# Reading a Nanobody Interface on the Ribosomal Protein L7ae

## The two chains and the site

Target, 50S ribosomal protein L7ae from an Oscillospiraceae bacterium (possibly one domain of it): MTCIRLWRSSSMQVNDREEKALRMLGLAAKAGRATVGVPLICAALQKGIAGKTPLLVLLAADASENTKKRITDRTAYYQVPLYRITANCARLALTVGKRDGAVAAVGVSEPDLARAMITLLK

Starting binder, a nanobody of 125 residues: EVQLVESGGGLVQPGGSLRLSCAASGFTFSNYLMAWFRQAPGKEREGVSGIDEFAGVTYYADSVKGRFTISSDNAKNTVYLQMNSLRPEDTAVYYCARLAYYVEGGIVYATSAYWGKGTLVTVSS

Modelled complex:
């Protein structure tokens, strides 16, 4: 996959803005609007069902290289924004209520939360 | 099918202004990062400005900040680039694009694009 560096987005204070975005992710998860894990995200992107299709995807900092490549390729194909955040897989798992998990990626399908999260993470 | 048609290019003197338009069809443009790129003769294509209407976010290259303004009109499915205080170094073919992207470390990276055919802007005395 070929990518081109374009612009600096807003400077991100890792602790503050990302923490706010993760709280919004937790709300999306409680509302049933978080798609947890790469296989389910890829399936949801392919199906394209309104209200279920991710409007953005978060990718944990310590995801494997194969996972990073897969999710980057799929989100690029379906043209859904991807945010490679500094939180690790364990933190994403806690945020979405996974007790024993490591979660590499989460998709958000609720438009108001997605919009707010994109603004925070830009 | 995705179509992007640019217009508004032309010859202008230094210090002048032009407004470029990009009429989009085959998709709802407000769901995507839309962008203007430019390519001067003998140079690589570079990103000029971008707009994500869904999130209400705009981007500008440092070389155009304060002089160029990107905007959109959802009813017309059209993106605009208002170019003020034009300089000879702004001479280029300007392209509209629909982008796939990711963000890492506060930097936007384009991963793929649908391109328009371009419109020529010449800034010369």
């Amino acid at each position: 996959m070929t990518c081109i560096r374009l612009w600096r987005s807003s400077s991100m204070q890792v602790n503050d803005r990302e923490e706010k975005a993760l709280r919004m992710l937790g709300l999306a998860a409680k509302a049933g609007r978080a798609t947890v894990g790469v296989p389910l995200i890829c399936a949801a992107l392919q199906k394209g069902i309104a209200g279920k299709t991710p409007l953005l995807v978060l990718l944990a900092a310590d995801a494997s290289e194969n996972t990073k490549k897969r999710i980057t390729d799929r989100t690029a194909y379906y043209q859904v924004p991807l945010y490679r955040i500094t939180a690790n897989c364990a933190r994403l798992a806690l945020t979405v209520g996974k007790r024993d998990g490591a979660v590499a990626a989460v998709g958000v399908s609720e438009p108001d939360l997605a919009r707010a999260m994109i603004t925070l993470l830009k | 099918e995705v179509q992007l048609v640019e217009s508004g290019g032309g010859l202008v003197q230094p210090g002048g202004s032009l407004r470029l338009s990009c009429a989009a069809s085959g998709f709802t443009f407000s769901n995507y990062l839309m962008a203007w790129f430019r390519q001067a003769p003998g140079k690589e294509r570079e990103g000029v400005s971008g707009i994500d209407e869904f999130a209400g976010v705009t981007y500008y290259a440092d070389s155009v900040k304060g002089r160029f303004t990107i905007s959109s009109d959802n009813a017309k499915n059209t993106v605009y680039l208002q170019m003020n205080s034009l300089r000879p170094e702004d001479t280029a073919v300007y392209y509209c694009a629909r982008l796939a992207y990711y963000v890492e470390g506060g930097i936007v990276y384009a991963t793929s694009a649908y391109w328009g055919k371009g419109t020529l802007v010449t800034v010369s005395s």

Residues are numbered sequentially along each chain as shown, so binder numbers do not follow an antibody numbering scheme. Every structure and every change in binding below was computed with a structure prediction model; none was measured, and whether any of these designs really binds is unknown.

Proteins of the L7Ae family are known for binding RNA. The nanobody's modelled site combines two target strands, around I4 to W7 and L82 to R84, with a helical stretch around A114 to I118 and nearby loops. In the starting design, the long CDR3 lay along both strands. Its V103 formed backbone hydrogen bonds with the target's L82 and R84, G106 with S9, V108 with L6 and W7, and A110 with I4. CDR2 covered the helix, where F54 rested against A114, R115 and I118, while Y59 reached back to W7 and S9. The surface is therefore mixed: greasy patches sit beside the positive charges of R5, R8, R84, R115 and K122.

## CDR3 along the first strand

Round 1 made one substitution in the starting design, I to R at position 107. The variant was predicted to bind much worse, so the starting design stayed in place. I107 sits in CDR3, where its greasy side chain had rested against the target's R5. With arginine, the model gave no reliable arrangement of the two chains. Repulsion from the positive R5 is a possible cause, but without a dependable structure the contacts cannot settle it.

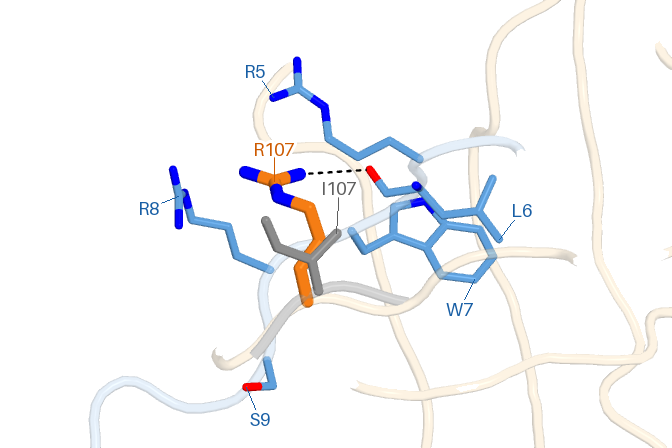
I to R at position 107, with the old side chain in gray, the new one in orange, and the target's R5, L6, W7, R8 and S9 in blue. In every panel, a dashed line is a polar contact in that particular model; the text goes by what most predictions agree on, which may be fewer bonds.

Round 2 turned to a near neighbor, with Y to R at position 109. Predicted affinity fell sharply, and the substitution was dropped. Y109 had lain across the target's C3, I4 and R5, and the arginine variant again had no dependable modelled interface. The likely loss is the aromatic ring, which had covered this partly greasy patch; arginine also brings a positive charge near R5.

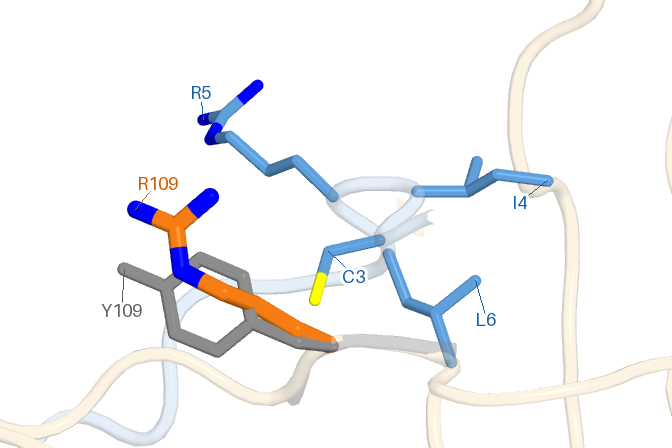
Y to R at position 109, with the target's C3, I4, R5 and L6.

## CDR2 beside W7 and K122

Round 3 tested Y to I at position 59, in CDR2. This variant ranked much worse than the best design so far, still the starting one. Y59 had contacted the target's W7 and S9, and the isoleucine version gave no trustworthy arrangement. Isoleucine is greasy but has no aromatic ring, so the result suggests that the flat, broad tyrosine matters beside W7.

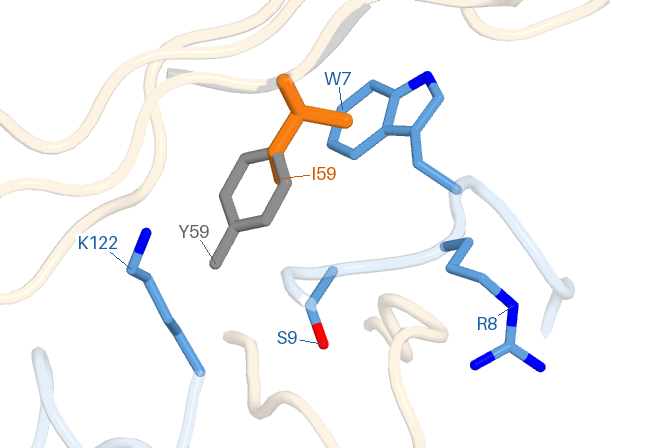
Y to I at position 59, laid onto the earlier design's pose, with the target's W7, R8, S9 and K122.

Round 4 stayed in CDR2 with V to Y at position 57. Predicted binding was weaker, and V57 was kept. Both side chains rested against the target's K122, so the listed contacts do not explain the drop. Tyrosine is much larger than valine, and the extra bulk may have fitted poorly here.

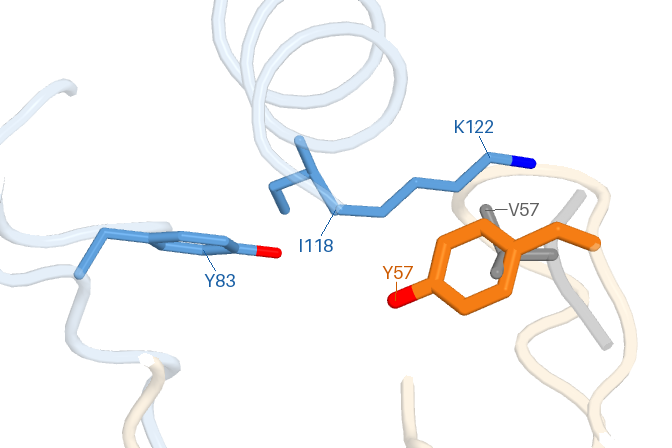
V to Y at position 57, with the target's Y83, I118 and K122.

## The CDR3 turn and the helix-facing edge of CDR2

Round 5 replaced G with L at position 105, in CDR3. The variant was predicted to bind better and became the best design so far. G105 had made no lasting contact with the target, whereas L105 lightly touched R84 and T86. A modest greasy side chain where there had been none may account for the gain, though the new contacts were slight.

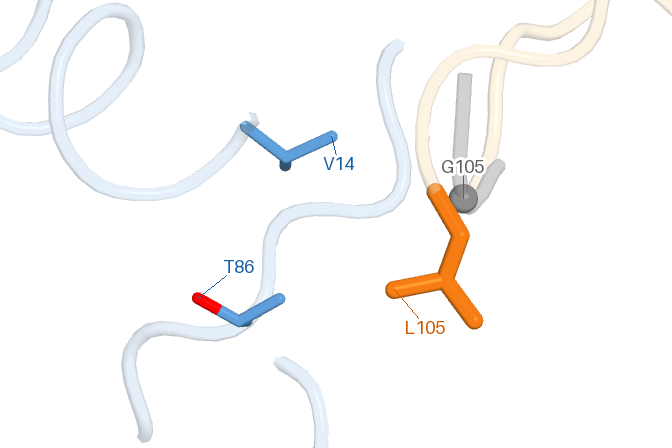
G to L at position 105, with the target's V14 and T86.

Round 6 kept L105 and added D to Y at position 52, in CDR2. Predicted affinity rose by a large margin, and Y52 was carried forward. D52 had only grazed the target's I118; Y52 lay against both I118 and P81. Trading a charged side chain for an aromatic one plausibly suits these two nonpolar residues. Elsewhere, the binder's S112 gained a hydrogen bond to the backbone of A76.

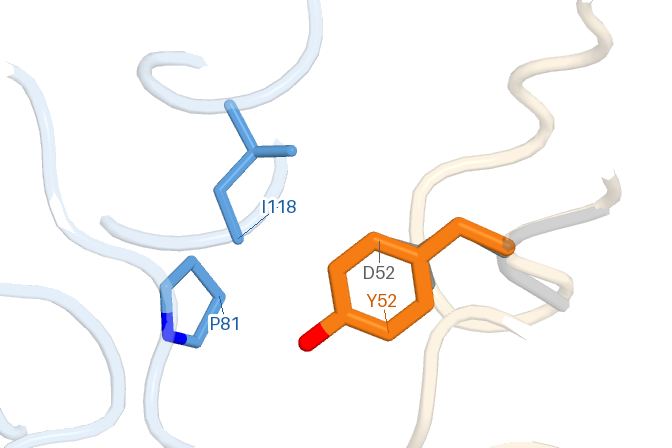
D to Y at position 52, with the target's P81 and I118.

Round 7 returned to position 105, this time with L to P. The outcome was much worse, and L105 stayed. Proline actually made firmer contact with the target's V14 and T86 than leucine had, but hydrogen bonds disappeared nearby: those from the backbones of Y101 to L82 and G106 to S9, and the one from S112 to A76. Proline's ring restricts the backbone, which may have disturbed the loop's pairing with the target.

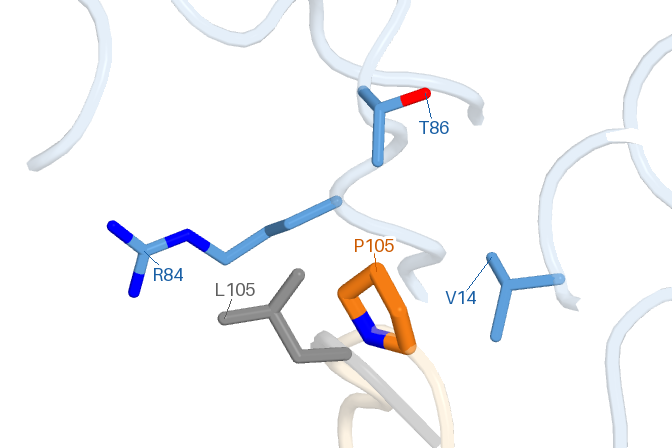
L to P at position 105, with the target's V14, R84 and T86.

## CDR1 and CDR3 changed together

Round 8 combined three substitutions: F to I at position 29 and Y to T at position 32, both in CDR1, and I to R at position 107. Together they were predicted to bind better, and all three were carried forward. Position 29 had no lasting target contact before or after. At position 32, tyrosine had rested against the target's Q79, which threonine only brushed. R107 lay against R5 and R8 despite the shared positive charge, and its side chain formed a hydrogen bond to the backbone of L6. The same arginine had fared badly in the starting design, so its effect seems to depend on its surroundings. The round alone cannot say which substitution helped.

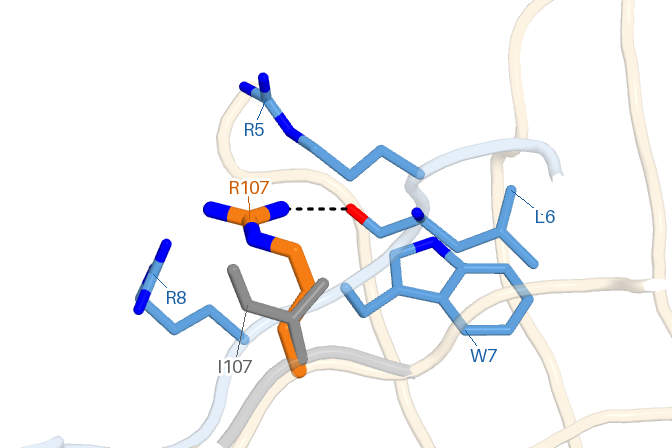
I to R at position 107, with the target's R5, L6, W7 and R8.

Round 9 also changed three residues, all in CDR3: L to P at position 99, Y to D at position 102, and G to M at position 106. The combination ranked far below the best design so far and was discarded. L99 had made light contact with L6, W7 and Q79; Y102 had rested against C3, L82 and R84; G106 had shared backbone hydrogen bonds with S9. The variant had no reliable modelled interface, so the failure cannot be assigned to any one residue.

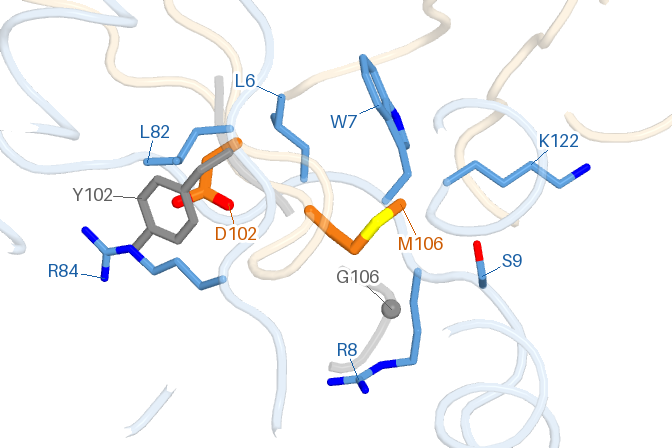
G to M at position 106 and Y to D at position 102, laid onto the earlier design's pose, with the target's L6, W7, R8, S9, L82, R84 and K122.

## CDR3 beside R5, R8 and S9

Round 10 made R to Q at position 107. Predicted affinity was about the same, and R107 was retained. Glutamine still touched the target's R5 and R8, while its side-chain hydrogen bond went to the backbone of W7 instead of L6. Removing the positive charge brought no clear benefit, perhaps because glutamine preserved similar polar contacts.

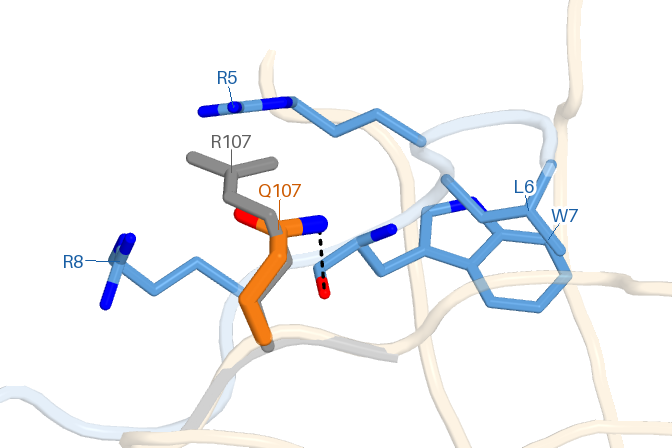
R to Q at position 107, with the target's R5, L6, W7 and R8.

Round 11 tried R to I at the same position. Again there was no clear change, and the best design so far stood. Isoleucine kept contact with R5 but lost the contact with R8 and the hydrogen bond to L6. Since this restored the original residue while leaving I29 and T32 in place, the gain in round 8 probably owed little to R107. It more likely came from the CDR1 pair, whose contacts do not explain it.

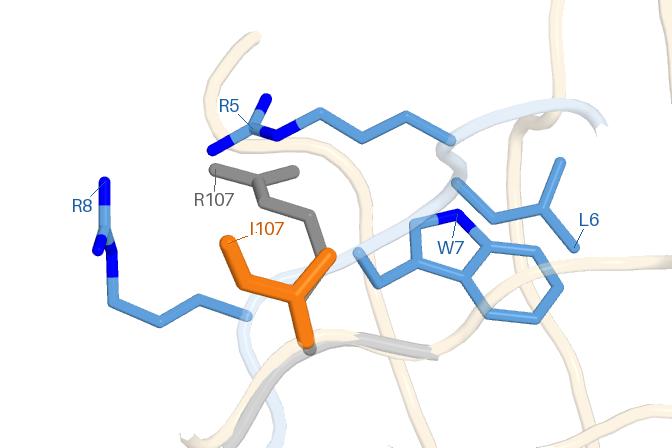
R to I at position 107, with the target's R5, L6, W7 and R8.

Round 12 changed G to N at position 106. The variant ranked level with the best design so far and was not adopted. N106 kept the backbone pairing with the target's S9, and its side chain added hydrogen bonds to R17 and to the backbones of S10 and M12. These extra bonds brought no predicted gain; the contacts do not show why.

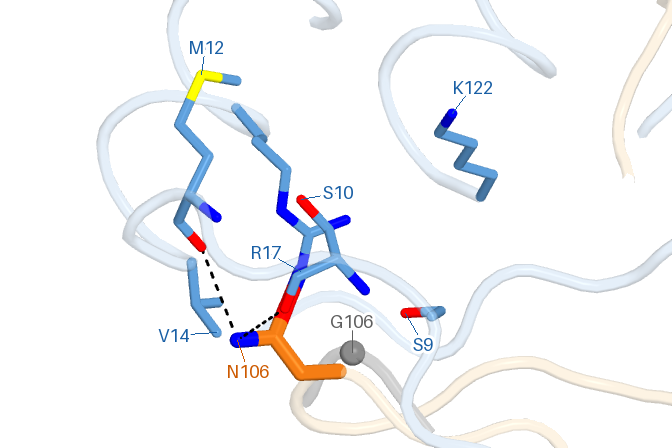
G to N at position 106, with the target's S9, S10, M12, V14, R17 and K122.

## The framework edge, CDR2 and CDR3 together

Round 13 joined A to W at position 35, Y to I at position 52, and R to I at position 107. Predicted binding was weaker, and none of the three was kept. W35 gained firm contact with the target's L6 and W7, but I52 lost P81 and only skimmed I118. Because R to I at position 107 had made no clear difference alone, suspicion falls on the other two, singly or together. Losing the aromatic contact at position 52 is a plausible part of it, but this round does not isolate it.

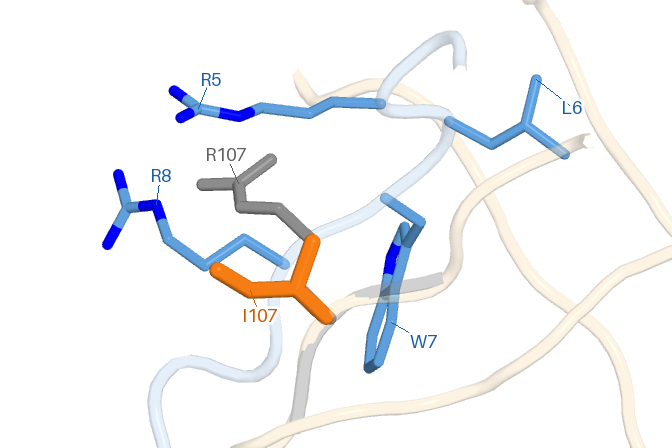
R to I at position 107, with the target's R5, L6, W7 and R8.

## CDR3 between P81 and K122

Round 14 replaced Y with R at position 101. It ranked much worse, and Y101 remained. R101 still touched the target's P81 and gained hydrogen bonds to L82, Y83 and the backbone of K122. Meanwhile F54 lost contact with P111, V57 lost K122, and R107 lost its hydrogen bond to L6. A second positive charge beside K122 may be unfavorable, but the contacts explain the size of the fall only in part.

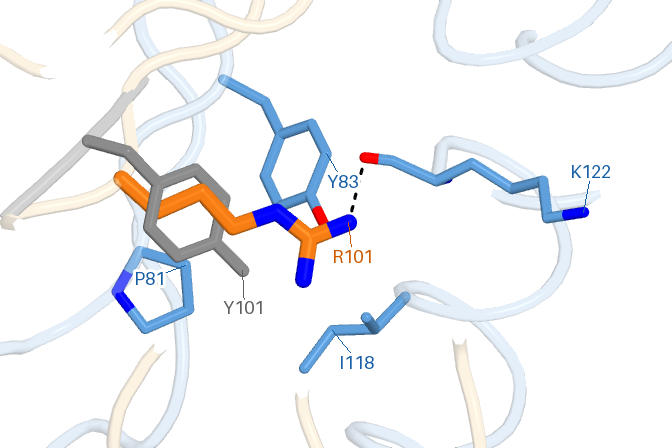
Y to R at position 101, with the target's P81, Y83, I118 and K122.

## The far end of CDR3

Round 15 made T to V at position 111. Predicted affinity was essentially unchanged, so T111 stayed. Threonine had lightly touched the target's M1, C3, T72 and A76; valine settled more firmly against T72 and A76. The two side chains are similar in size, which fits the small effect.

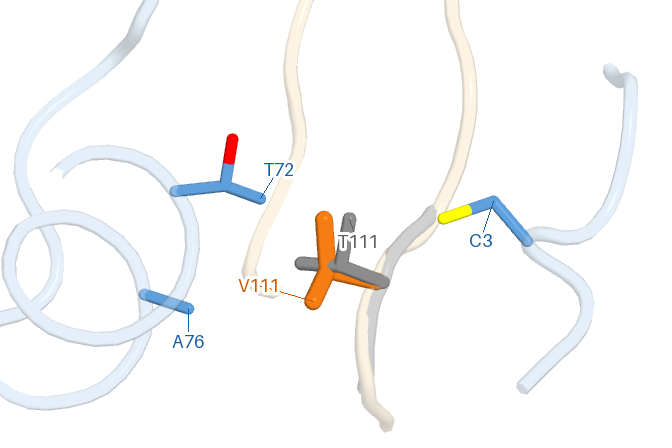
T to V at position 111, with the target's C3, T72 and A76.

Round 16 moved one residue along, with S to N at position 112. It too was predicted to bind about equally well, and S112 was kept. Serine had only a faint contact with the target's M1, and asparagine had none that lasted. With so little contact to lose, a neutral result is unsurprising.

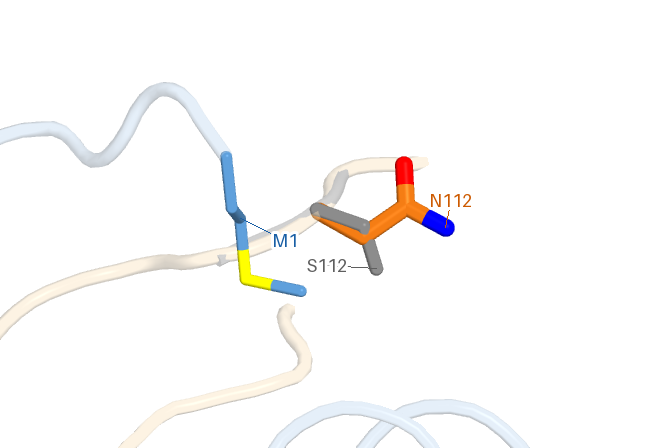
S to N at position 112, with the target's M1.

## CDR2 against W7 and the helix

Round 17 placed E at position 59 instead of Y. Predicted affinity dropped steeply, and Y59 was retained. Tyrosine had rested against the target's W7 and K122, while glutamate merely grazed both. Its negative charge might have been expected to suit K122, yet that did not compensate. As with isoleucine, the aromatic ring was gone, the simplest reading of both results.

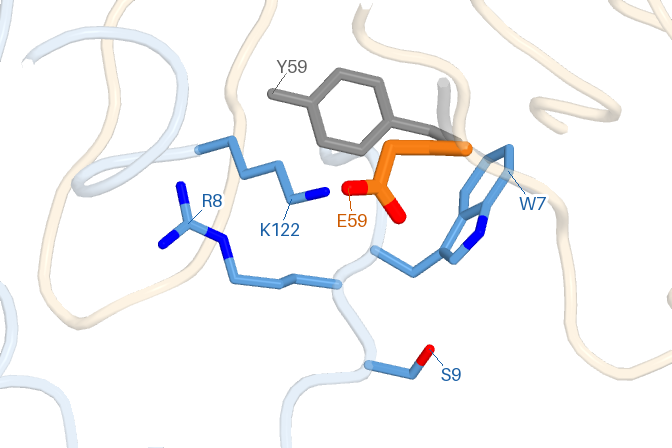
Y to E at position 59, with the target's W7, R8, S9 and K122.

Round 18 exchanged A for Q at position 55. The variant was predicted to bind much worse, and A55 stayed. Alanine had touched the target's I118 while its backbone formed a hydrogen bond to T119. Glutamine reached R115 as well as I118, but the bond to T119 was lost, as was the neighboring F54's contact with P111. The larger side chain probably disturbed a closely fitted stretch.

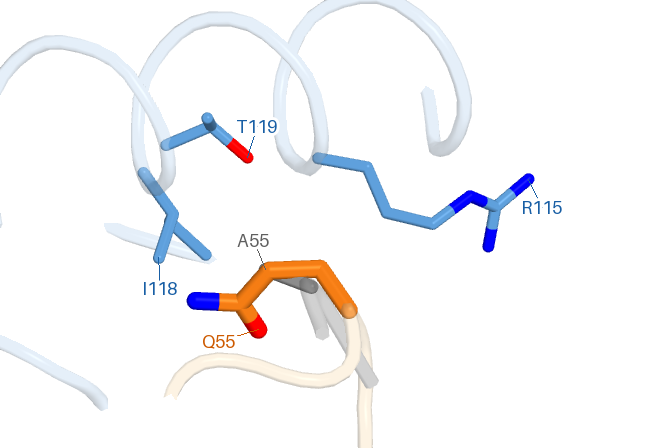
A to Q at position 55, with the target's R115, I118 and T119.

## The final interface

The overall best was the design from round 8, predicted to bind far better than the start. It carries I29, T32, Y52, L105 and R107.

Final binder: EVQLVESGGGLVQPGGSLRLSCAASGFTISNTLMAWFRQAPGKEREGVSGIYEFAGVTYYADSVKGRFTISSDNAKNTVYLQMNSLRPEDTAVYYCARLAYYVELGRVYATSAYWGKGTLVTVSS

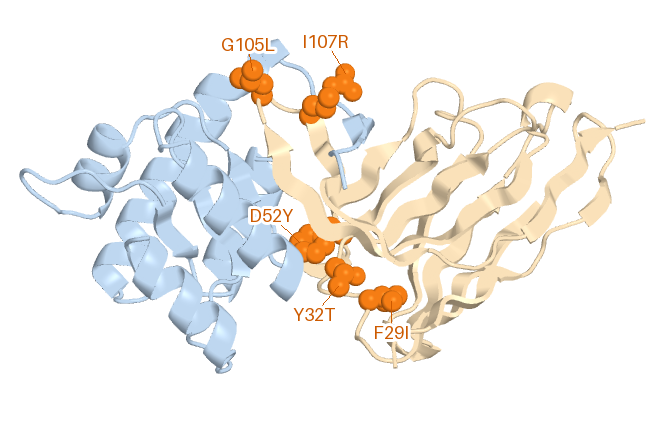
The whole final complex, with the target in pale blue, the binder in pale orange, and the side chains that differ from the start as orange spheres.

## What this target wants from a binder

The predictions favor an aromatic, greasy CDR2 over the helix and its edge. Position 52 favors tyrosine over aspartate against P81 and I118; isoleucine there remains uncertain because it was tested only in combination. Position 59 wants tyrosine beside W7, since both replacements without a ring fared much worse. Position 55 favors small alanine, with its backbone bonded to T119, and position 57 favors valine over bulkier tyrosine.

In CDR3, the backbone pairing with both target strands is worth protecting. Leucine is favored at position 105, where glycine ranked lower and proline much lower. Tyrosine is favored over arginine at positions 101 and 109. Position 107 is more forgiving: arginine, glutamine and isoleucine ranked about equally in the later background, although arginine did badly in the starting one. Positions 106, 111 and 112 each tolerated the single change tried in the best design.

Some questions stay open. The benefit of the CDR1 changes at positions 29 and 32 is unexplained, and the combined failure at positions 99, 102 and 106 cannot be divided among them. Nor is a longer list of contacts a reliable guide: N106 added hydrogen bonds without a predicted gain, and R101 added them while ranking much worse. The predictions favor side chains that suit their neighbors and leave the surrounding interface intact.